# Fitting a nanobody to a RelE/StbE family toxin

This site asks a binder to handle mixed chemistry: a helical face where acidic and basic side chains sit among hydrophobic ones, beside a strand that offers backbone hydrogen bonds. The target is a RelE/StbE family addiction module toxin from Parabacteroides. Every structure here is a computed model, and every outcome is predicted from those models rather than measured.

Target sequence: MAKGRQIKWTENPLAEANEIFDFYKKRNGNSRYSKFLRKEINETLKLVATQPTIGYPTEYPHIRHALVIPKYSIYYHYSDDLITVLVLWDNRRNPARLAYTLRNQDSQYLNEPTVPYEKQTSSTNVKE

Starting nanobody: EVQLLESGGGLVQPGGSLRLSCAASGRSISDFRMGWFRQAPGKGREFVATISRSGVNIYYGDSVKGRFTISRDNSKNTAYLQMNSLRAEDTAVYYCAAIDVGDDVDYDGRPEVYWGQGTQVTVSS

Computed backbone of the complex, before any changes:
Amino acid sequence: MAKGRQIKWTENPLAEANEIFDFYKKRNGNSRYSKFLRKEINETLKLVATQPTIGYPTEYPHIRHALVIPKYSIYYHYSDDLITVLVLWDNRRNPARLAYTLRNQDSQYLNEPTVPYEKQTSSTNVKE
Amino acid sequence: EVQLLESGGGLVQPGGSLRLSCAASGRSISDFRMGWFRQAPGKGREFVATISRSGVNIYYGDSVKGRFTISRDNSKNTAYLQMNSLRAEDTAVYYCAAIDVGDDVDYDGRPEVYWGQGTQVTVSS
């Protein structure tokens, strides 16, 4: 049976996720929507950790994206043992900004289609 | 800690329909994202369909879009796969999966996945 991959967040999407959660908490005066959004992100990540090819391809061989809710998508890199969250994307924003954001990711995510290996990166833990 | 039992497989002619069920015991499926996978002889496991705990987020494999419908009934602790317009290439063992999502975000973790034993679907004249 297939195992789920480990999930890691890079610094930028982690910071953006926390800013989005804080925005909705302030706007709404409570945490209900932020909790909902966190649950949907978690569901999507655990799904693609199990089967990364459920997501839609990008021009980069091992970067795919999946819909969290209509408003937000995640862009992730996958390897045999790891899902790395690269971008938490607001689907209403200009697609040229997304292309720029992806093009400026660490080269290990853009250029490594054929030689899978576990690469040790700096640990970044997302606060709950 | 959750046990999954698939049923509803069998022999069907091309163009026919089948409905698969995945009955869960031990835990409520309300905690799980549910999915269906299949494996044909000599091939790797193929993603078929998945449905979130809320029922709002649904994905289908490209080969089954428009023909298959996944659903869940948390009150019966059961997930379903309605398969219409069946083709010979749909012949496979179909497996139910439960992905333990939990209520907390695990930003540096690994999901647990529970699998059923599978049910055979054969599409033949």

Numbering runs sequentially along each chain, without an antibody scheme. At the start, the binder's CDR1, CDR2 and framework cover the area around target Glu43, Leu47 and Ile54, while CDR3 reaches across the helix to the strand carrying target Ile7 and Trp9. Every swap is in the binder and is made on the current lead, the best design so far.

## Trial 1: Ser52 to Glu

After Ser52 to Glu, predicted affinity drops sharply relative to the starting design. This CDR2 serine only grazes target Glu43, and the variant cannot be placed reliably on the target. A longer, negative side chain next to that acid plausibly brings both crowding and repulsion.

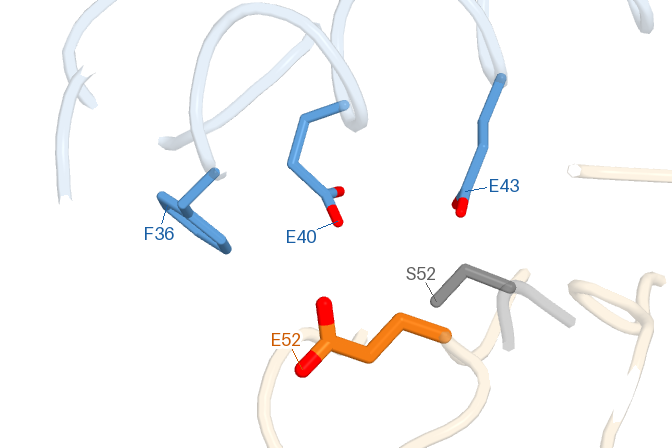
Ser52 to Glu near target Phe36, Glu40 and Glu43, with the old side chain gray, the new one orange and target residues blue. These views use one predicted model apiece and draw its polar contacts as dashes; a bond that most other predictions lack is treated as absent in the text.

## Trial 2: Tyr59 to Lys

With Tyr59 swapped to Lys, modelled affinity falls steeply. The CDR2 tyrosine rests against target Leu47 and Ile54 and hydrogen bonds to the backbone of target Leu67. The lysine variant has no dependable binding mode, perhaps because a flexible, charged chain is a poor substitute on this hydrophobic patch.

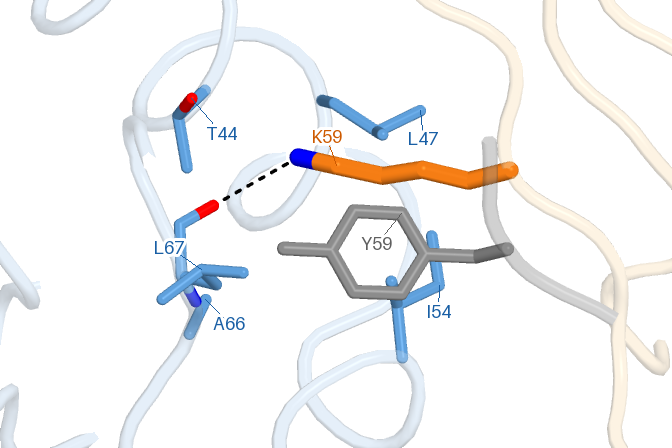
Tyr59 to Lys beside target Leu47, Ile54 and Leu67.

## Trial 3: Ser54 to Asp and Tyr107 to Arg

The variant combining Ser54 to Asp and Tyr107 to Arg is predicted to be a much weaker binder than the current lead. Ser54 in CDR2 has no consistent contact, whereas Tyr107 in CDR3 leans on target Trp9. Losing the ring is a reasonable suspect, but the new complex is uncertain and the swaps are not separated.

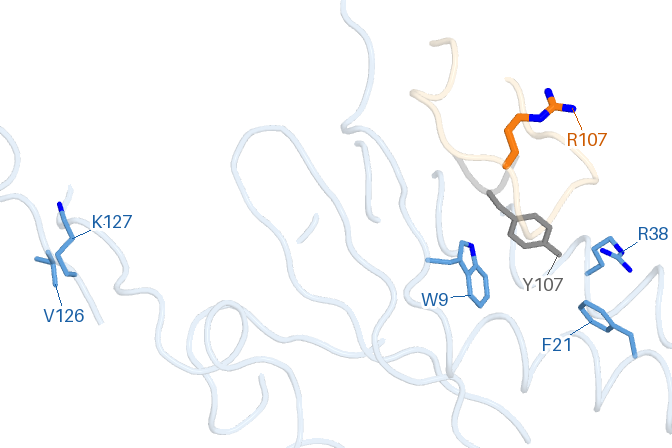
Tyr107 to Arg with target Trp9, Phe21 and Arg38.

## Trial 4: Val105 to Gln

Here's what Val105 to Gln does: it greatly raises predicted affinity. The CDR3 valine lies against target Arg38 and Asn42, yet the glutamine has no steady partner, so its own contacts do not explain the gain.

The effect may come through the surrounding loop. Binder Asp104 now meets target Lys39, and the backbone of binder Asp106 bonds to target Lys46, while the backbone of binder Val101 loses its bond to that lysine. Gln105 is carried forward.

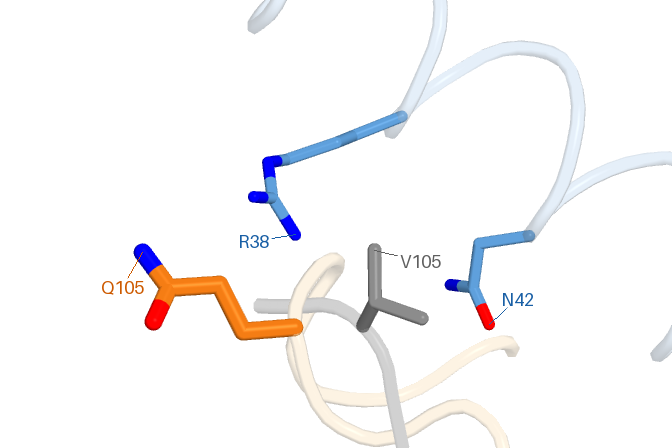
Val105 to Gln beside target Arg38 and Asn42.

## Trial 5: Asp106 to Phe

Following Asp106 to Phe, computed affinity increases over the current lead. The aspartate offers only a backbone hydrogen bond to target Lys46. The phenylalanine settles among target Trp9, Leu14, Phe21, Arg38 and Ile41, and its backbone bonds to that tryptophan.

Burying a ring in this largely hydrophobic pocket probably drives the gain, although the whole pose shifts and binder Arg53 also picks up a salt bridge to target Glu40. Phe106 joins the lead.

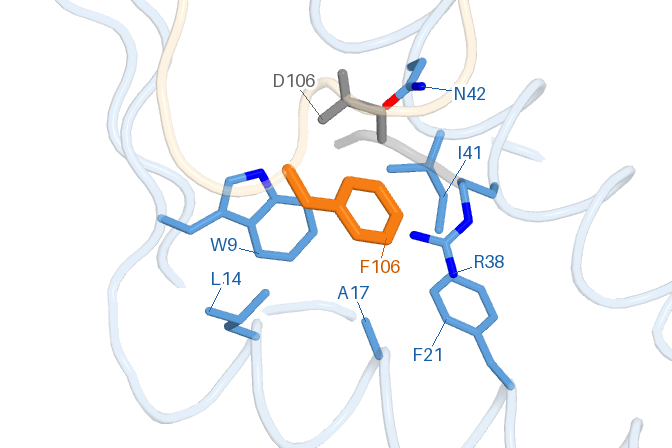
Asp106 to Phe among target Trp9, Leu14, Phe21, Arg38 and Ile41, with the old binder laid onto the new pose.

## Trial 6: Arg110 to Val

With Arg110 changed to Val, expected affinity holds about steady. The CDR3 arginine hydrogen bonds to the backbone of target Gly4 and lies along target Gln6. Valine loses the bond but touches both residues, which may compensate here. The lead keeps arginine.

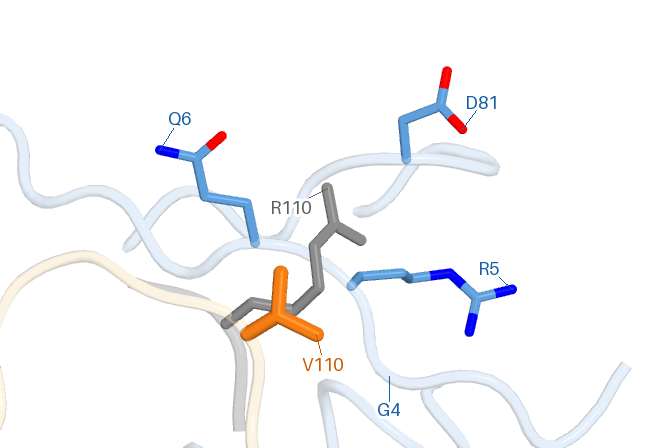
Arg110 to Val near target Gly4, Gln6 and Asp81.

## Trial 7: Asp104 to Tyr

Set against the current lead, the Asp104 to Tyr variant is a far weaker predicted binder. The aspartate only brushes target Asn42, while the tyrosine bonds to it through the backbone and contacts target Lys46. However, binder Arg53 loses its salt bridge to target Glu40 and its packing with target Lys39 and Glu43. The bulkier CDR3 seems to gain contact at the expense of CDR2.

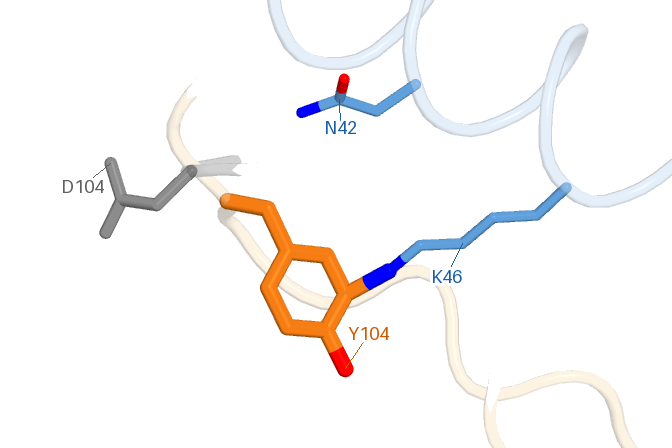
Asp104 to Tyr beside target Asn42 and Lys46.

## Trial 8: Tyr59 to Phe

Swapping Tyr59 to Phe sharply lowers predicted affinity. Phenylalanine keeps the ring that covers target Leu47 and Ile54, yet no convincing complex emerges. This implicates the hydroxyl, although its starting hydrogen bond to target Leu67 is not seen in the current lead, so the contacts leave the loss unexplained.

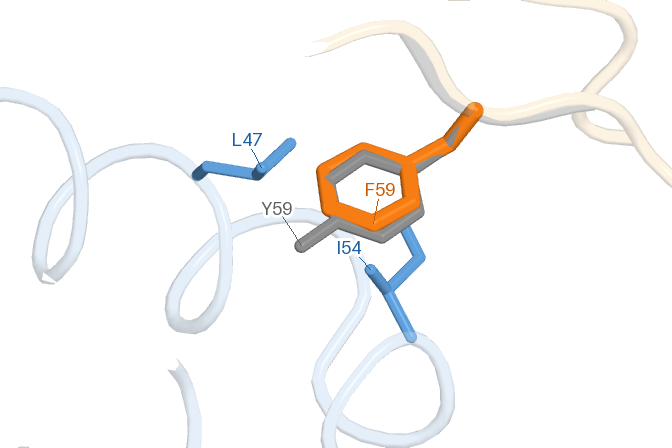
Tyr59 to Phe beside target Leu47 and Ile54, with the variant laid onto the earlier design's pose.

## Trial 9: Arg110 to Tyr

After Arg110 to Tyr, modelled affinity is roughly maintained. The ring spreads over target Lys3, Arg5 and Gln6 but gives up the hydrogen bond to target Gly4, and binder Phe37 loses touch with target Gln51. The trade appears even, and the swap is not kept.

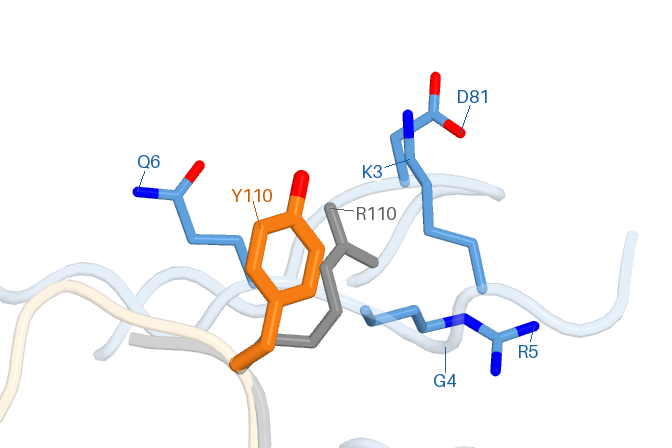
Arg110 to Tyr near target Lys3, Gly4, Arg5 and Gln6.

## Trial 10: Gly102 to Asp

With Gly102 replaced by Asp, predicted affinity rises. The glycine backbone bonds to target Asn42, whereas the aspartate merely skims target Lys39. The gains lie elsewhere in CDR3: Asp103 forms a salt bridge with target Lys46, the Asp104 backbone bonds to target Arg38, and Phe106 reaches target Asn18.

Replacing a flexible glycine may favor a better loop shape, and negative charge should suit these basic neighbors. Asp102 is carried forward.

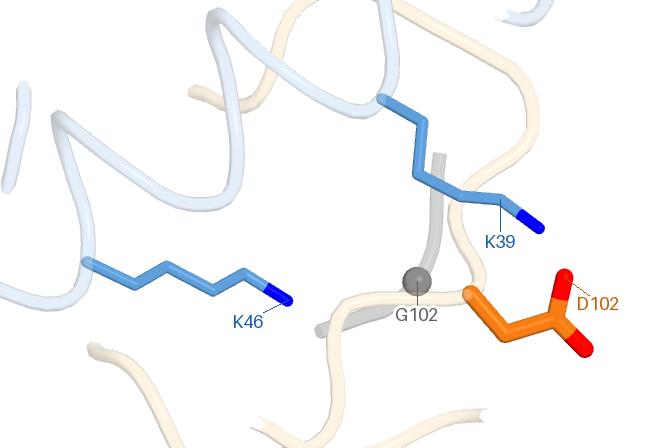
Gly102 to Asp with target Lys39 and Lys46.

## Trial 11: Arg110 to Leu

The Arg110 to Leu variant is expected to bind more weakly than the current lead. Leucine contacts target Gly4, Arg5 and Gln6 without the arginine's hydrogen bond. Valine and tyrosine lose that bond harmlessly on the previous lead, so its loss is an incomplete explanation, and the changed loop may matter.

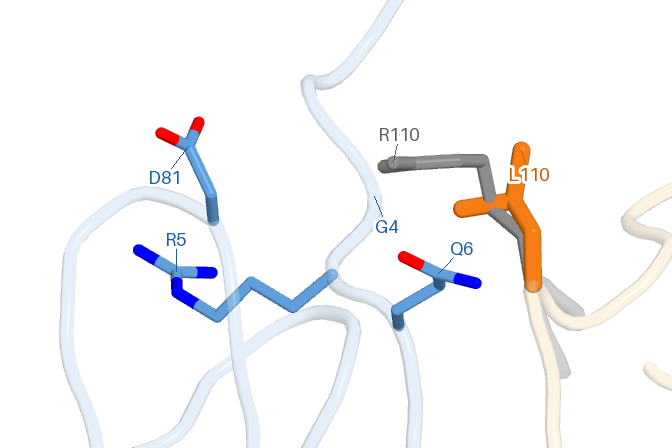
Arg110 to Leu near target Gly4, Arg5 and Gln6.

## Trial 12: Arg110 to His

Here's what Arg110 to His does: it lowers computed affinity substantially. Histidine retains only the contact with target Gln6. The binder's backbone also loses hydrogen bonds from Asp104 to target Arg38 and from Gln105 to target Asn42, suggesting a disturbance that spreads along CDR3.

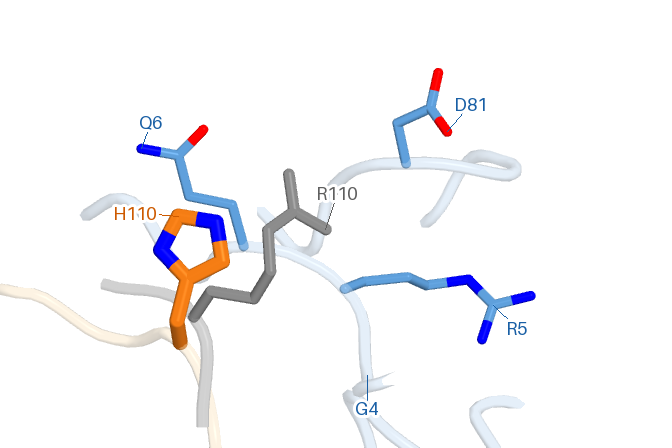
Arg110 to His near target Gly4, Gln6 and Asp81.

## Trial 13: Tyr107 to Asp

Following Tyr107 to Asp, predicted affinity decreases greatly. In the current lead, the tyrosine fits against target Ile7, Asn42 and Lys46, with backbone bonds to target Trp9 and Asn42. Aspartate makes only glancing contact with target Ile7, Trp9 and Leu14, and binder Asp103 loses its salt bridge to target Lys46. A short acid seems unable to span strand and helix as the ring does.

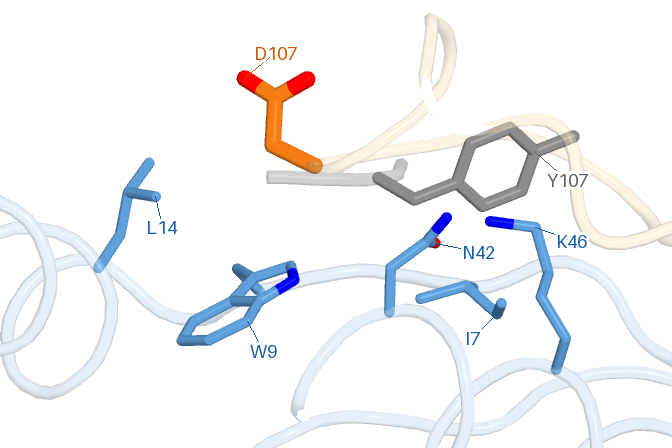
Tyr107 to Asp among target Ile7, Trp9, Asn42 and Lys46.

## Trial 14: Arg33 to Lys and Ile99 to Tyr

With Arg33 to Lys and Ile99 to Tyr introduced together, modelled affinity falls a long way. In CDR1, lysine keeps the salt bridge to target Glu43 and adds one to target Glu40, but leaves target Leu47. Binder position 99 trades target Lys46 for Glu43 and Leu47.

The pose shifts, and binder Phe47 comes away from target Gln51 and Ile54. That displacement may outweigh the new polar contacts, though neither swap can be blamed alone.

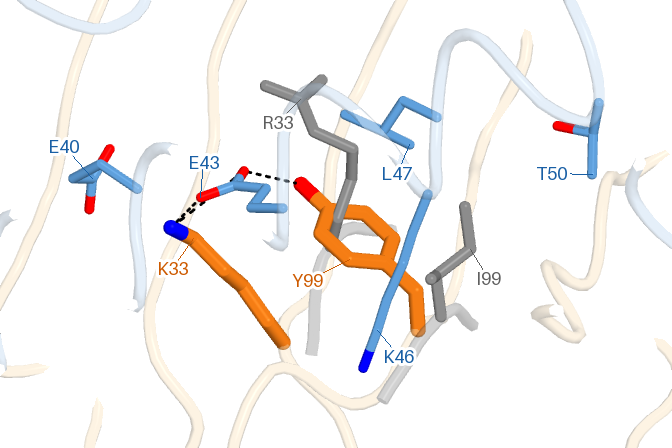
Arg33 to Lys and Ile99 to Tyr with target Glu40, Glu43, Lys46 and Leu47.

## Trial 15: Arg33 to Phe and Arg53 to Tyr

The variant pairing Arg33 to Phe with Arg53 to Tyr is a stronger predicted binder than the current lead. Both arginines form salt bridges with target Glu43, and Arg53 also pairs with target Glu40, but it sits close to the positive charge of target Lys39.

Phe33 now covers target Glu43, Lys46 and Leu47. Tyr53 lies over target Lys39, Glu40 and Glu43, hydrogen bonding to Glu40 and keeping the backbone bond to Glu43. Rings can pack against the carbon stems of charged side chains, and this, with less repulsion, may repay the lost salt bridges. Both swaps are kept, and the credit belongs to the pair.

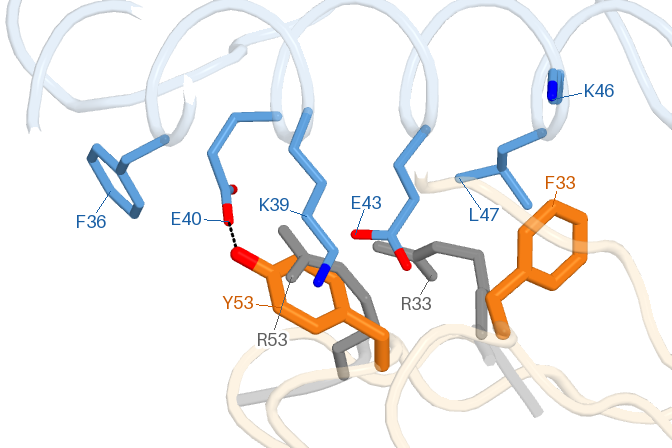
Arg33 to Phe and Arg53 to Tyr with target Lys39, Glu40, Glu43, Lys46 and Leu47.

## Trial 16: Tyr53 to His and Tyr59 to Asp

Together, Tyr53 to His and Tyr59 to Asp cut expected affinity severely. Tyr53 covers the target's charged helix face and Tyr59 its hydrophobic patch, and without them the binder has no reliable placement. The earlier swaps at position 59 make aspartate a likely contributor, while the effect of histidine remains unknown.

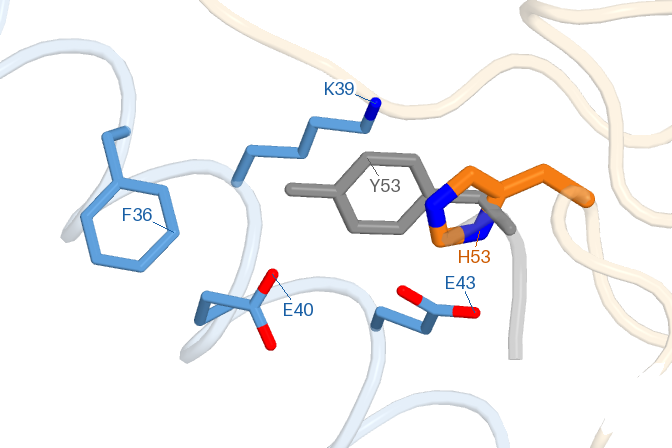
Tyr53 to His near target Phe36, Lys39, Glu40 and Glu43.

## Trial 17: Phe106 to Ala

After Phe106 to Ala, predicted affinity decreases steeply. The ring nestles among target Trp9, Ala17, Asn18, Phe21, Arg38 and Ile41, and the alanine variant yields no trustworthy complex. A methyl group presumably leaves the pocket unfilled, which supports reading Phe106 as an anchor.

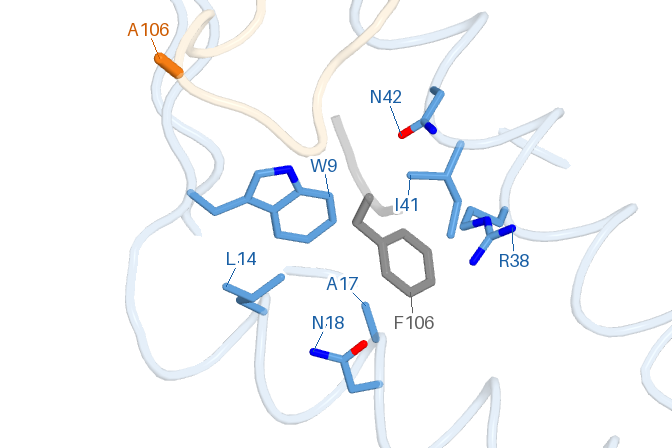
Phe106 to Ala among target Trp9, Ala17, Arg38 and Ile41, with the variant laid onto the earlier design's pose.

## Trial 18: Ile99 to Leu and Tyr107 to Ser

With Ile99 to Leu and Tyr107 to Ser in place, computed affinity falls heavily. Both original side chains touch target Lys46, and Tyr107 also links the target's strand and helix. The variant's binding mode is unresolved. Losing the ring fits the other results at position 107, but leucine may contribute too.

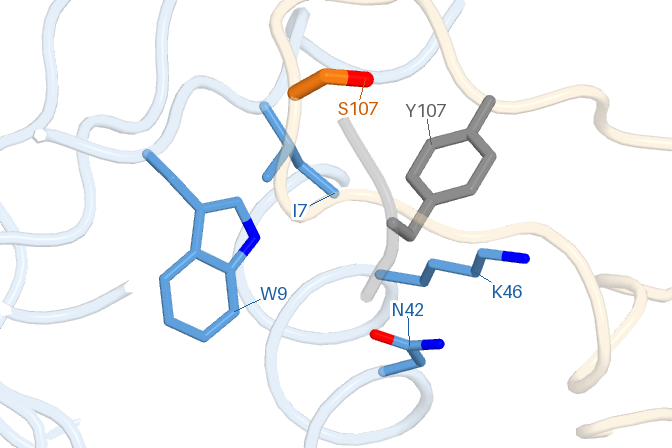
Tyr107 to Ser near target Ile7, Trp9, Asn42 and Lys46, with the variant laid onto the earlier design's pose.

## The final design

The best design is the lead from trial 15, which carries Arg33 to Phe, Arg53 to Tyr, Gly102 to Asp, Val105 to Gln and Asp106 to Phe. It is predicted to bind far better than the start, and its interface is modelled with confidence.

Final sequence: EVQLLESGGGLVQPGGSLRLSCAASGRSISDFFMGWFRQAPGKGREFVATISYSGVNIYYGDSVKGRFTISRDNSKNTAYLQMNSLRAEDTAVYYCAAIDVDDDQFYDGRPEVYWGQGTQVTVSS

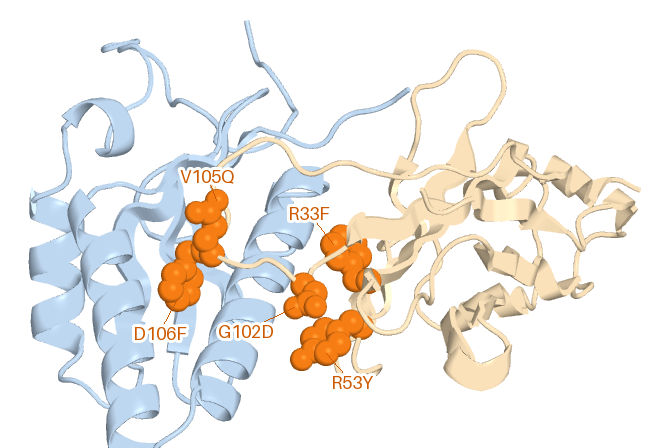
The whole final complex, with the target pale blue, the binder pale orange and the side chains that differ from the start as orange spheres.

## What this target wants from a binder

The predictions favor aromatic anchors in CDR3: Phe106 in the pocket around target Trp9, Phe21 and Ile41, and Tyr107 between strand and helix. Backbone bonds from binder Tyr107 and Gly109 to target Trp9 and Ile7 secure the strand. Just upstream, they favor a polar, acidic stretch from Asp102 to Gln105 facing target Arg38, Lys39, Asn42 and Lys46, where swaps appear to help by arranging their neighbors.

Over the charged helix face, the models prefer binder Phe33 and Tyr53, as a pair, to the original arginines. Binder Tyr59 and Phe47 cover the area around target Leu47 and Ile54, and even phenylalanine does not replace that tyrosine. Arginine is the safest choice at binder position 110, where it finally pairs with target Asp81, although valine and tyrosine match it on an earlier lead.

The predictions argue against small or charged residues at binder positions 106 and 107, any of the tested replacements for Tyr59, glutamate at 52, tyrosine at 104, and leucine or histidine at 110. They also discourage judging a swap by its own new contacts, since local gains can come with losses elsewhere in the interface.